Student: The target is PqqA binding protein 1, with this sequence: MSFDRNQVPNWRPGYRFQYEPAQKGHVLLYPEGMIKLNDSASLIGGLIDGQRDVAAIISELEQQFPGVPEVADDIEQFMEVARAEHWIVLA

The starting minibinder is: SVEAGQLAYRAILFVAYVQDREAGEPSRYFSRGVRRFDRRVLRRLREAGVDPRDREAVLRFLREHLEEFLRIYREERRR

Predicted starting complex, target first:
């Protein structure tokens, strides 16, 4: 899918991205519950700040993990899933 | 280094795959070929007696066998 990388992801109001020692990983806290994130979702989710766009997030991870051609696709897939699950909004 | 970055990234994706299996959740972030890679990695870890839930042991094993895992990864991406 062609993804507009100029969109800026942000957590949906009331959602908080947070490390939870009891889960040994990151979670999303929201008014009605908690979502446990796997390690790949935690990696990408930790770069969501409501200010940088998807292109900048991709660049950040490509610099951290040079020589990994699937980084951009993985980030775009995460954004599509997170939007469909109503975790994030894209502006 | 490039190889270190590749290993670190692949280890994160593999651990996420194991986490999804343990939770009974489908993996939502992998192409069809990448999912086959994870199954081959899991089989290889079992043959070597490495606990796939032990993140540090998994990372160490992948590092020790980097060329093997990169070859498998490239093969499965082509499918």
């Amino acid at each position: 899918m062609s993804f507009d990388r100029n969109q800026v992801p942000n957590w949906r109001p009331g959602y908080r991205f947070q490390y939870e020692p009891a889960q040994k990983g990151h979670v999303l806290l929201y008014p009605e519950g908690m979502i446990k994130l796997n390690d790949s979702a935690s990696l990408i989710g930790g770069l969501i700040d409501g200010q940088r766009d998807v292109a900048a997030i991709i660049s950040e991870l490509e610099q951290q993990f040079p020589g990994v051609p699937e980084v951009a696709d993985d980030i775009e897939q995460f954004m599509e899933v997170a939007r469909a699950e109503h975790w994030i909004v894209l502006a | 280094s490039v190889e270190a970055g590749q290993l670190a990234y692949r280890a994160i994706l593999f651990v996420a795959y194991v986490q999804d299996r343990e939770a009974g959740e489908p993996s939502r972030y992998f192409s069809r070929g990448v999912r086959r890679f994870d199954r081959r990695v899991l089989r290889r870890l079992r043959e070597a007696g490495v606990d796939p839930r032990d993140r540090e042991a998994v990372l160490r094993f992948l590092r020790e066998h980097l060329e093997e895992f990169l070859r498998i990864y490239r093969e499965e991406r082509r499918r």

All structures and outcomes here are model predictions, untested by experiment.

Is V15M+A16G+R21L+Y29V in the binder likely to strengthen binding?

Tutor: Yes, the prediction improves, and this becomes the working design. In helix 1, M15 keeps valine's contact with target D39, while G16 only grazes target N38 and S40, where alanine packed. Binder L13 now meets target S40, and position 21 has no lasting contact either way. In the loop, V29 trades target A41 and V81 for F78. No single mutation can take the credit.

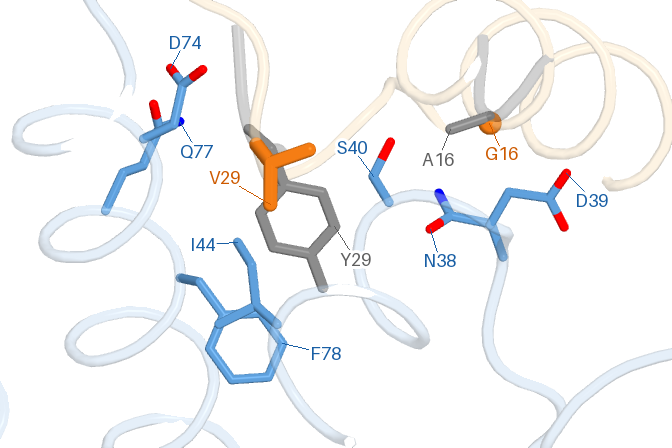
Y29V and A16G near target N38, S40 and F78, with old side chains gray, new ones orange and target residues blue. Throughout, dashed lines are the polar contacts of just the one model drawn; the text counts only contacts that most of the models share.

Student: Is I12T beneficial, detrimental or neutral?

Tutor: Detrimental, by prediction. The helix 1 isoleucine lies against target D39, L43 and F65, and threonine no longer reaches F65. A shorter, more polar side chain probably suits that greasy patch less well.

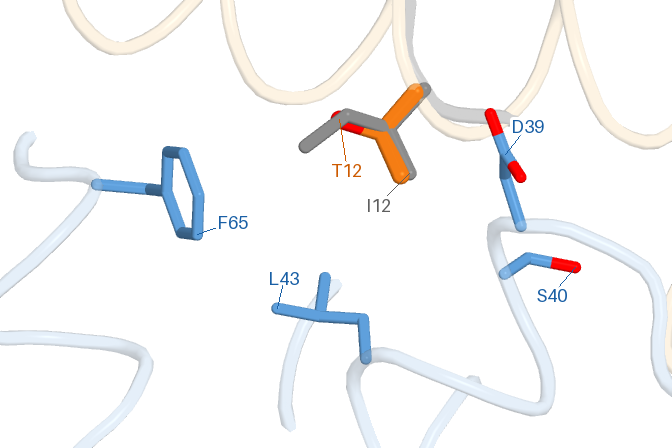
I12T with target D39, S40, L43 and F65.

Student: Would D20E be worth keeping?

Tutor: No, predicted binding declines. Both acids hydrogen-bond from helix 1 to target N38, but binder L13 loses target S40. Perhaps making the same bond with a longer side chain nudges the helix.

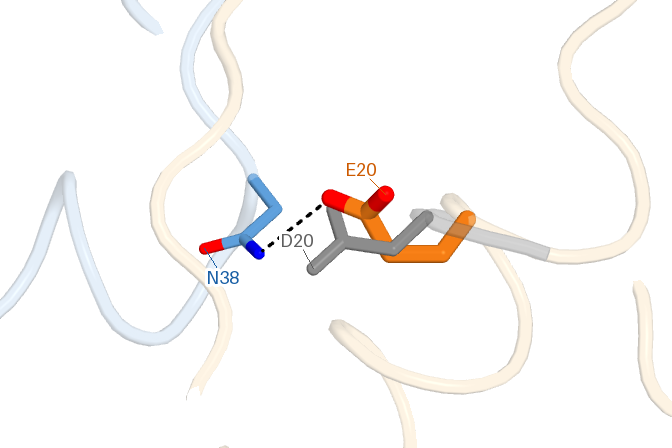
D20E beside target N38.

Student: Does Q6F+G16N+Y73H+R77L favour or disfavour binding?

Tutor: It strongly disfavours predicted binding, and no reliable bound arrangement emerges. In the working design, Q6 hydrogen-bonds to the backbone of target G67, and G16 sits close to target N38, D39 and S40. From helix 3, Y73 hydrogen-bonds to target E70 and R77 forms a salt bridge with it. Disturbing several polar contacts while enlarging position 16 may be too much, but the causes cannot be separated.

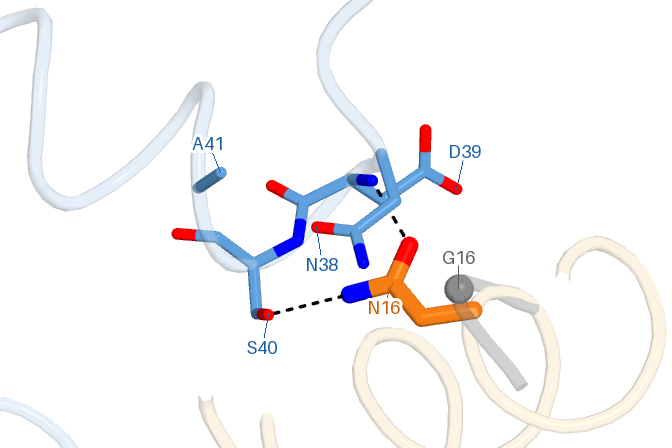
G16N among target N38, D39, S40 and A41.

Student: Is A8L+Y9W likely to strengthen binding?

Tutor: No, it is predicted to weaken it greatly. In helix 1, L8 still meets target F65, and W9 keeps tyrosine's hydrogen bond to target D74 but loses L43. Binder Q6, L13 and Y73 also lose packing. Two larger neighbours may keep the helix from seating well.

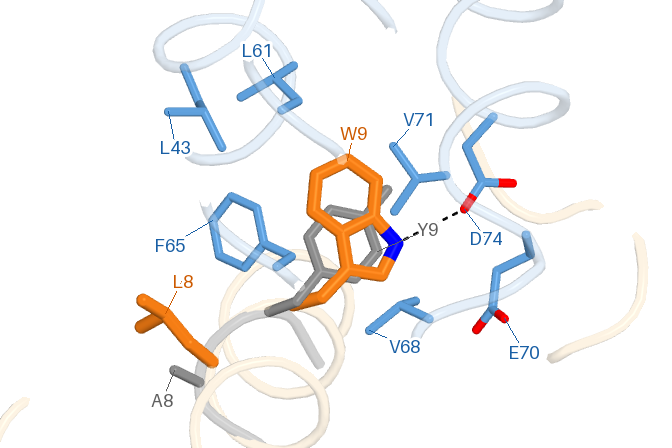
Y9W and A8L with target L43, F65, V68, V71 and D74.

Student: Which label fits F30E?

Tutor: Detrimental, in the model. This loop phenylalanine hydrogen-bonds through its backbone to target Q77, which glutamate hardly reaches. Since the bond belongs to the backbone, the side chain may matter by positioning the loop.

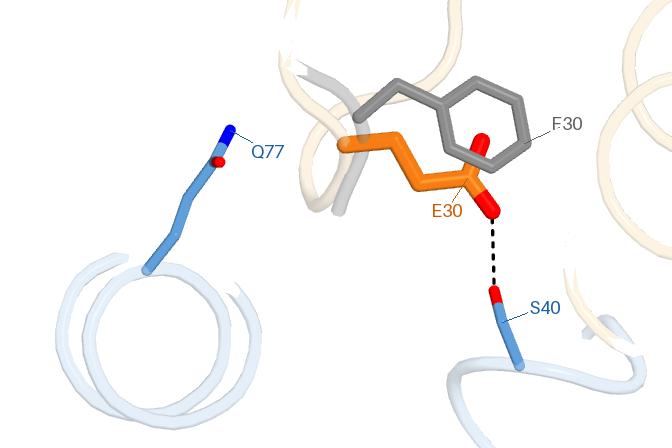
F30E near target S40 and Q77.

Student: If I12L+R55Y were adopted, would it be worth keeping?

Tutor: No, expected binding falls sharply. L12 gains target S40 but loses F65. In helix 3, R55 had a salt bridge with target D39, whereas uncharged tyrosine finds no stable partner. Binder Y9 also leaves target L43. Either mutation, or both, could be responsible.

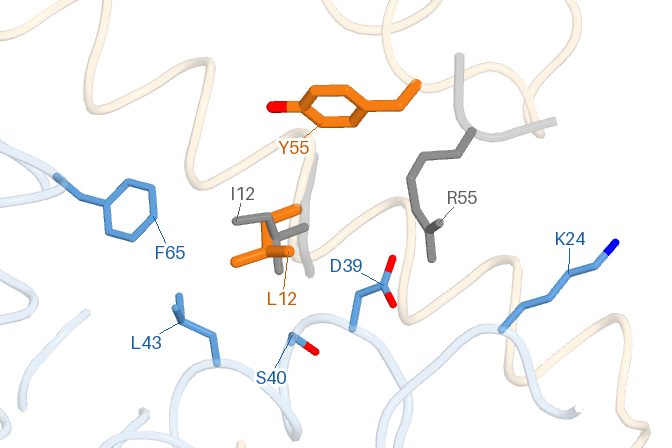
I12L and R55Y with target D39, S40, L43 and F65.

Student: How does Q19M+R28A bear on binding?

Tutor: It heavily disfavours modelled binding, and the binder cannot be placed with confidence. Q19, in helix 1, hydrogen-bonds to both the backbone and side chain of target D39, which methionine cannot reproduce. Loop residue R28 only brushes target V81 and W87. That makes Q19M the likelier cause, though this round does not isolate it.

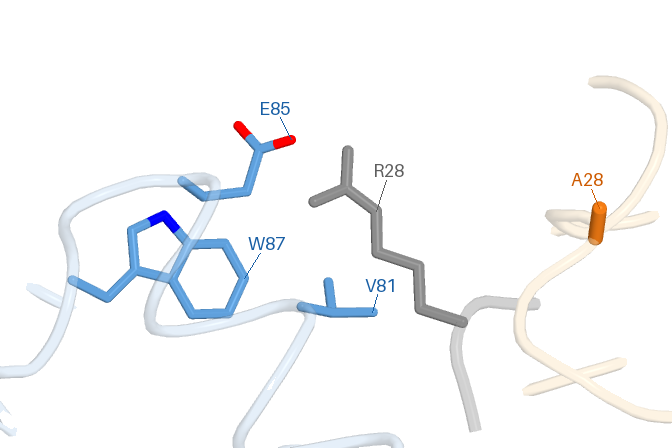
R28A near target V81, E85 and W87, with the variant laid onto the earlier design's pose.

Student: Is R10L likely to strengthen binding?

Tutor: Yes, the predicted gain is large, and it joins the working design. The helix 1 arginine had a salt bridge with target E70, while leucine has no persistent contact. Elsewhere, binder I12 and F30 settle against target S40 and the G16 backbone bonds to target N38, while I12, L13 and M15 each shed some packing. Removing arginine may let the binder seat better, though the local contacts do not explain the gain. A salt bridge need not be a net benefit.

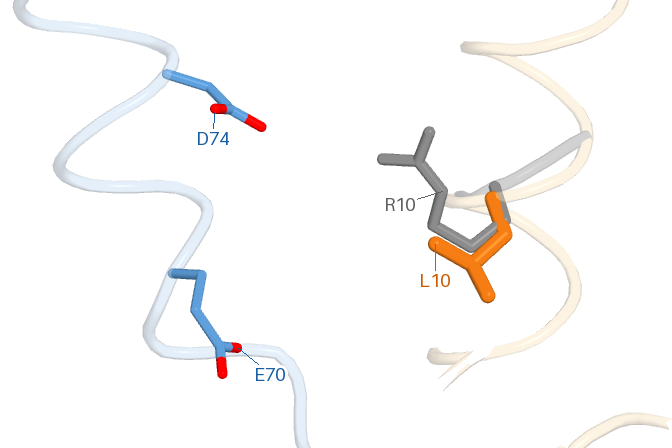
R10L near target E70 and D74.

Student: How would you label D20T+S31Y+R55L+R74K?

Tutor: Strongly detrimental, as computed. In helix 3, R74 bonded to the backbone of target G67 and paired with E70, whereas lysine merely rests on target P69. T20 retains the bond to target N38, and positions 31 and 55 lose faint contacts. Binder V29 also leaves target F78 and W87. The helix 3 and loop losses are both plausible causes.

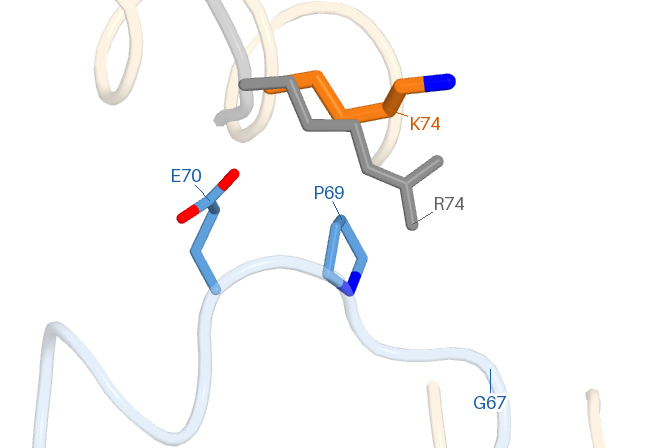
R74K with target G67, P69 and E70.

Student: Would D20E be worth keeping now that L10 is present?

Tutor: No, predicted binding declines again. Glutamate keeps the hydrogen bond to target N38 and adds packing there, and binder R28 gains a salt bridge with target E85. These contacts do not explain the decline, but aspartate is preferred in both backgrounds.

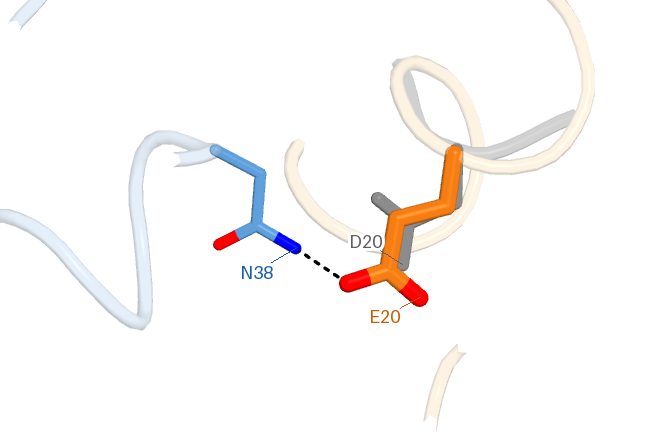
D20E and target N38.

Student: Does G5A favour or disfavour binding?

Tutor: It disfavours binding in the model. The helix 1 glycine skims target Q64, F65, P66 and V68, and alanine presses on F65 and P66. Meanwhile binder A8 loses target F65, and binder R74 loses its bond to target G67. Even a methyl group may act as a wedge here.

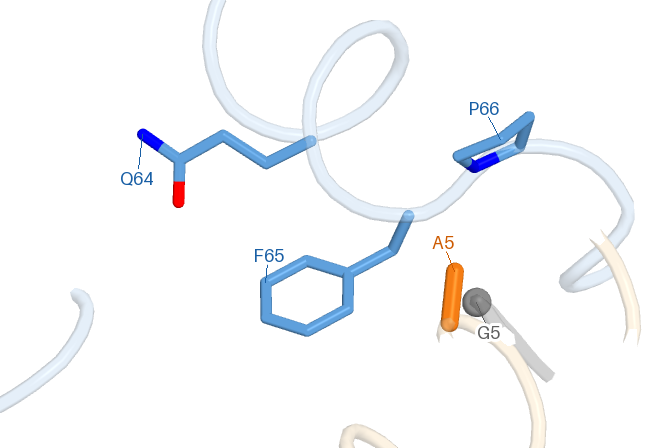
G5A beside target Q64, F65 and P66.

Student: Is Q6T likely to strengthen binding?

Tutor: No, it is predicted to be about neutral, so Q6 stays. Threonine keeps target V68 but gives up the packing and backbone hydrogen bond at G67. Binder Y73 gains contact with target V68 and a bond to the P69 backbone, which may compensate.

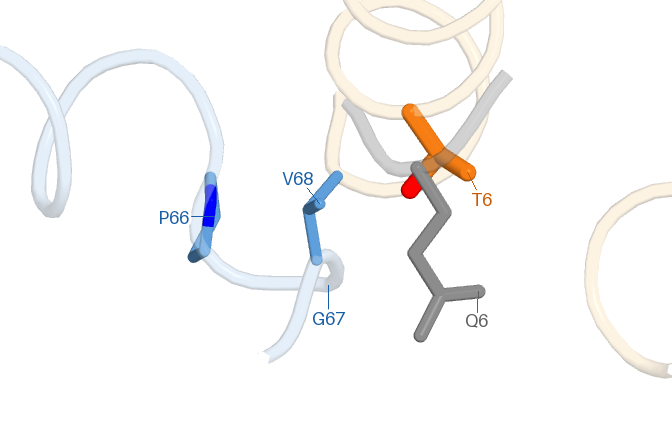
Q6T with target P66, G67 and V68.

Student: Is V29Y+D38N beneficial, detrimental or neutral?

Tutor: Beneficial, by prediction, and both enter the working design. The restored loop tyrosine keeps valine's contacts with target F78, V81 and W87 and extends to target N38 and A41. Binder R28 also pairs with target E85, although G16 and F30 lose some contacts. The binder's own position 38, in helix 2, makes no regular contact before or after. Fuller coverage of this aromatic patch is the likelier explanation, but it is not isolated.

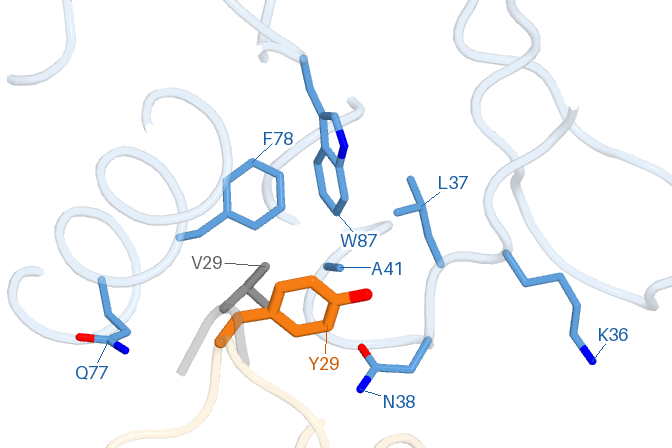
V29Y among target N38, A41, F78 and W87.

Student: Would V41A+Y73D be worth adopting?

Tutor: No, computed binding drops. Binder Y73 lay against target V68 and P69 and bonded to the P69 backbone. Aspartate loses all that and puts a negative charge near target E70, probably causing repulsion. Position 41, in helix 2, does not engage the target, though it could affect the binder's fold.

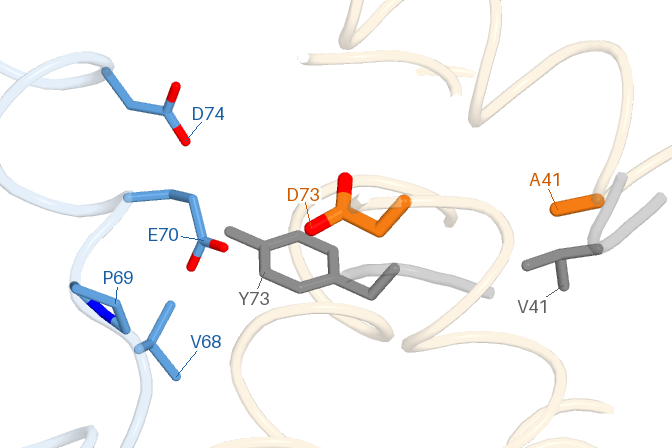
Y73D and V41A with target V68, P69, E70 and D74.

Student: What does Q19R do for binding?

Tutor: It strongly disfavours predicted binding. Arginine still touches target N38 but abandons D39, bonding instead to the backbone of target Q23 and K24. As a lone mutation, it suggests that glutamine's length and amide group fit D39 in a way that opposite charge cannot replace.

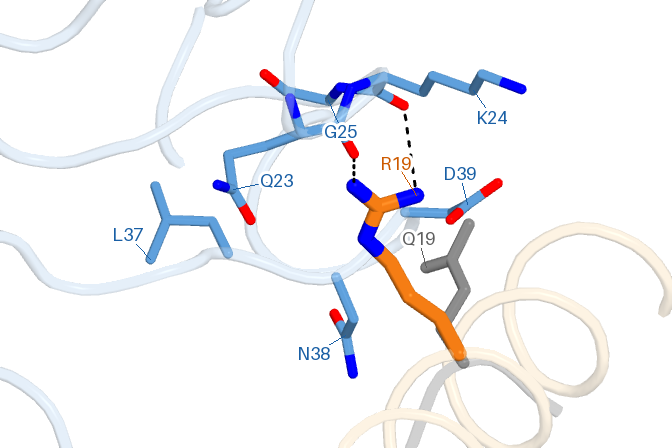
Q19R with target Q23, K24, N38 and D39.

Student: Is Y9F+I12F+G16S+Y29W likely to strengthen binding?

Tutor: No, it is expected to weaken it greatly. F9 lacks the hydroxyl that bonded to target D74 and also loses L43, while F12 loses target F65. S16 adds hydrogen bonds to target S40, and W29 exchanges target N38 and V81 for L37. Binder R55 loses its salt bridge too. The losses seem to outweigh the new bonds, with each mutation's share unknown.

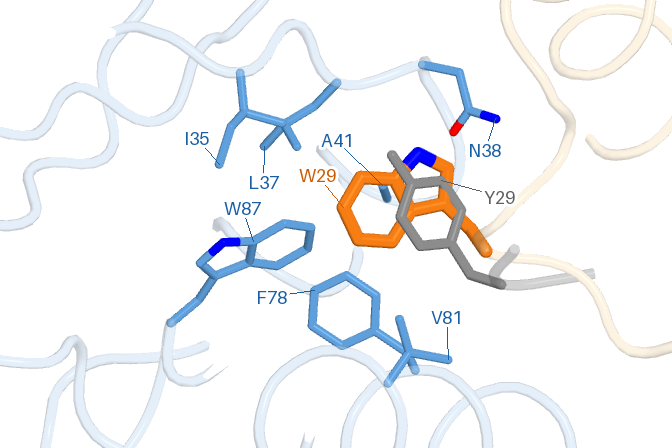
Y29W among target L37, A41, F78, V81 and W87.

Student: Which design is best overall?

Tutor: The working design from round 14, predicted to bind far better than the start, with a confidently modelled interface. It carries R10L+V15M+A16G+R21L+D38N, with position 29 back to tyrosine: SVEAGQLAYLAILFMGYVQDLEAGEPSRYFSRGVRRFNRRVLRRLREAGVDPRDREAVLRFLREHLEEFLRIYREERRR

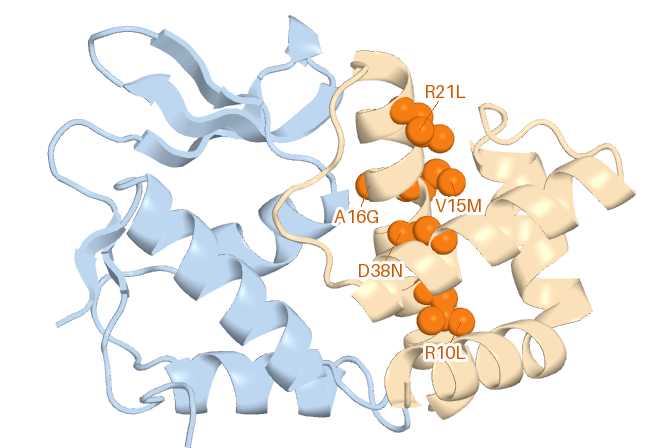
The final complex, with the target pale blue, the binder pale orange and side chains that differ from the start as orange spheres.

Student: What does this target want from a binder?

Tutor: The predictions favour a helix 1 that combines nonpolar packing with well-placed hydrogen bonds. Y9 and I12 cover the target patch around L43 and F65, with the tyrosine hydroxyl reaching D74. Q19 supplies an amide for target D39, and D20 a short acid for target N38. Glycine is preferred to alanine at position 5, and leucine strongly to arginine at 10, while position 6 tolerates threonine.

In the loop, they favour phenylalanine over glutamate at 30, and probably tyrosine at 29 against target F78, V81 and W87. From helix 3, R55 pairs with target D39 and Y73 covers target V68 and P69, though the evidence for both comes from combined mutations.

They argue against lengthening D20, replacing Q19 or making I12 small and polar. Less certainly, they also discourage extra bulk at binder positions 8, 9 and 16, and an acid beside target E70.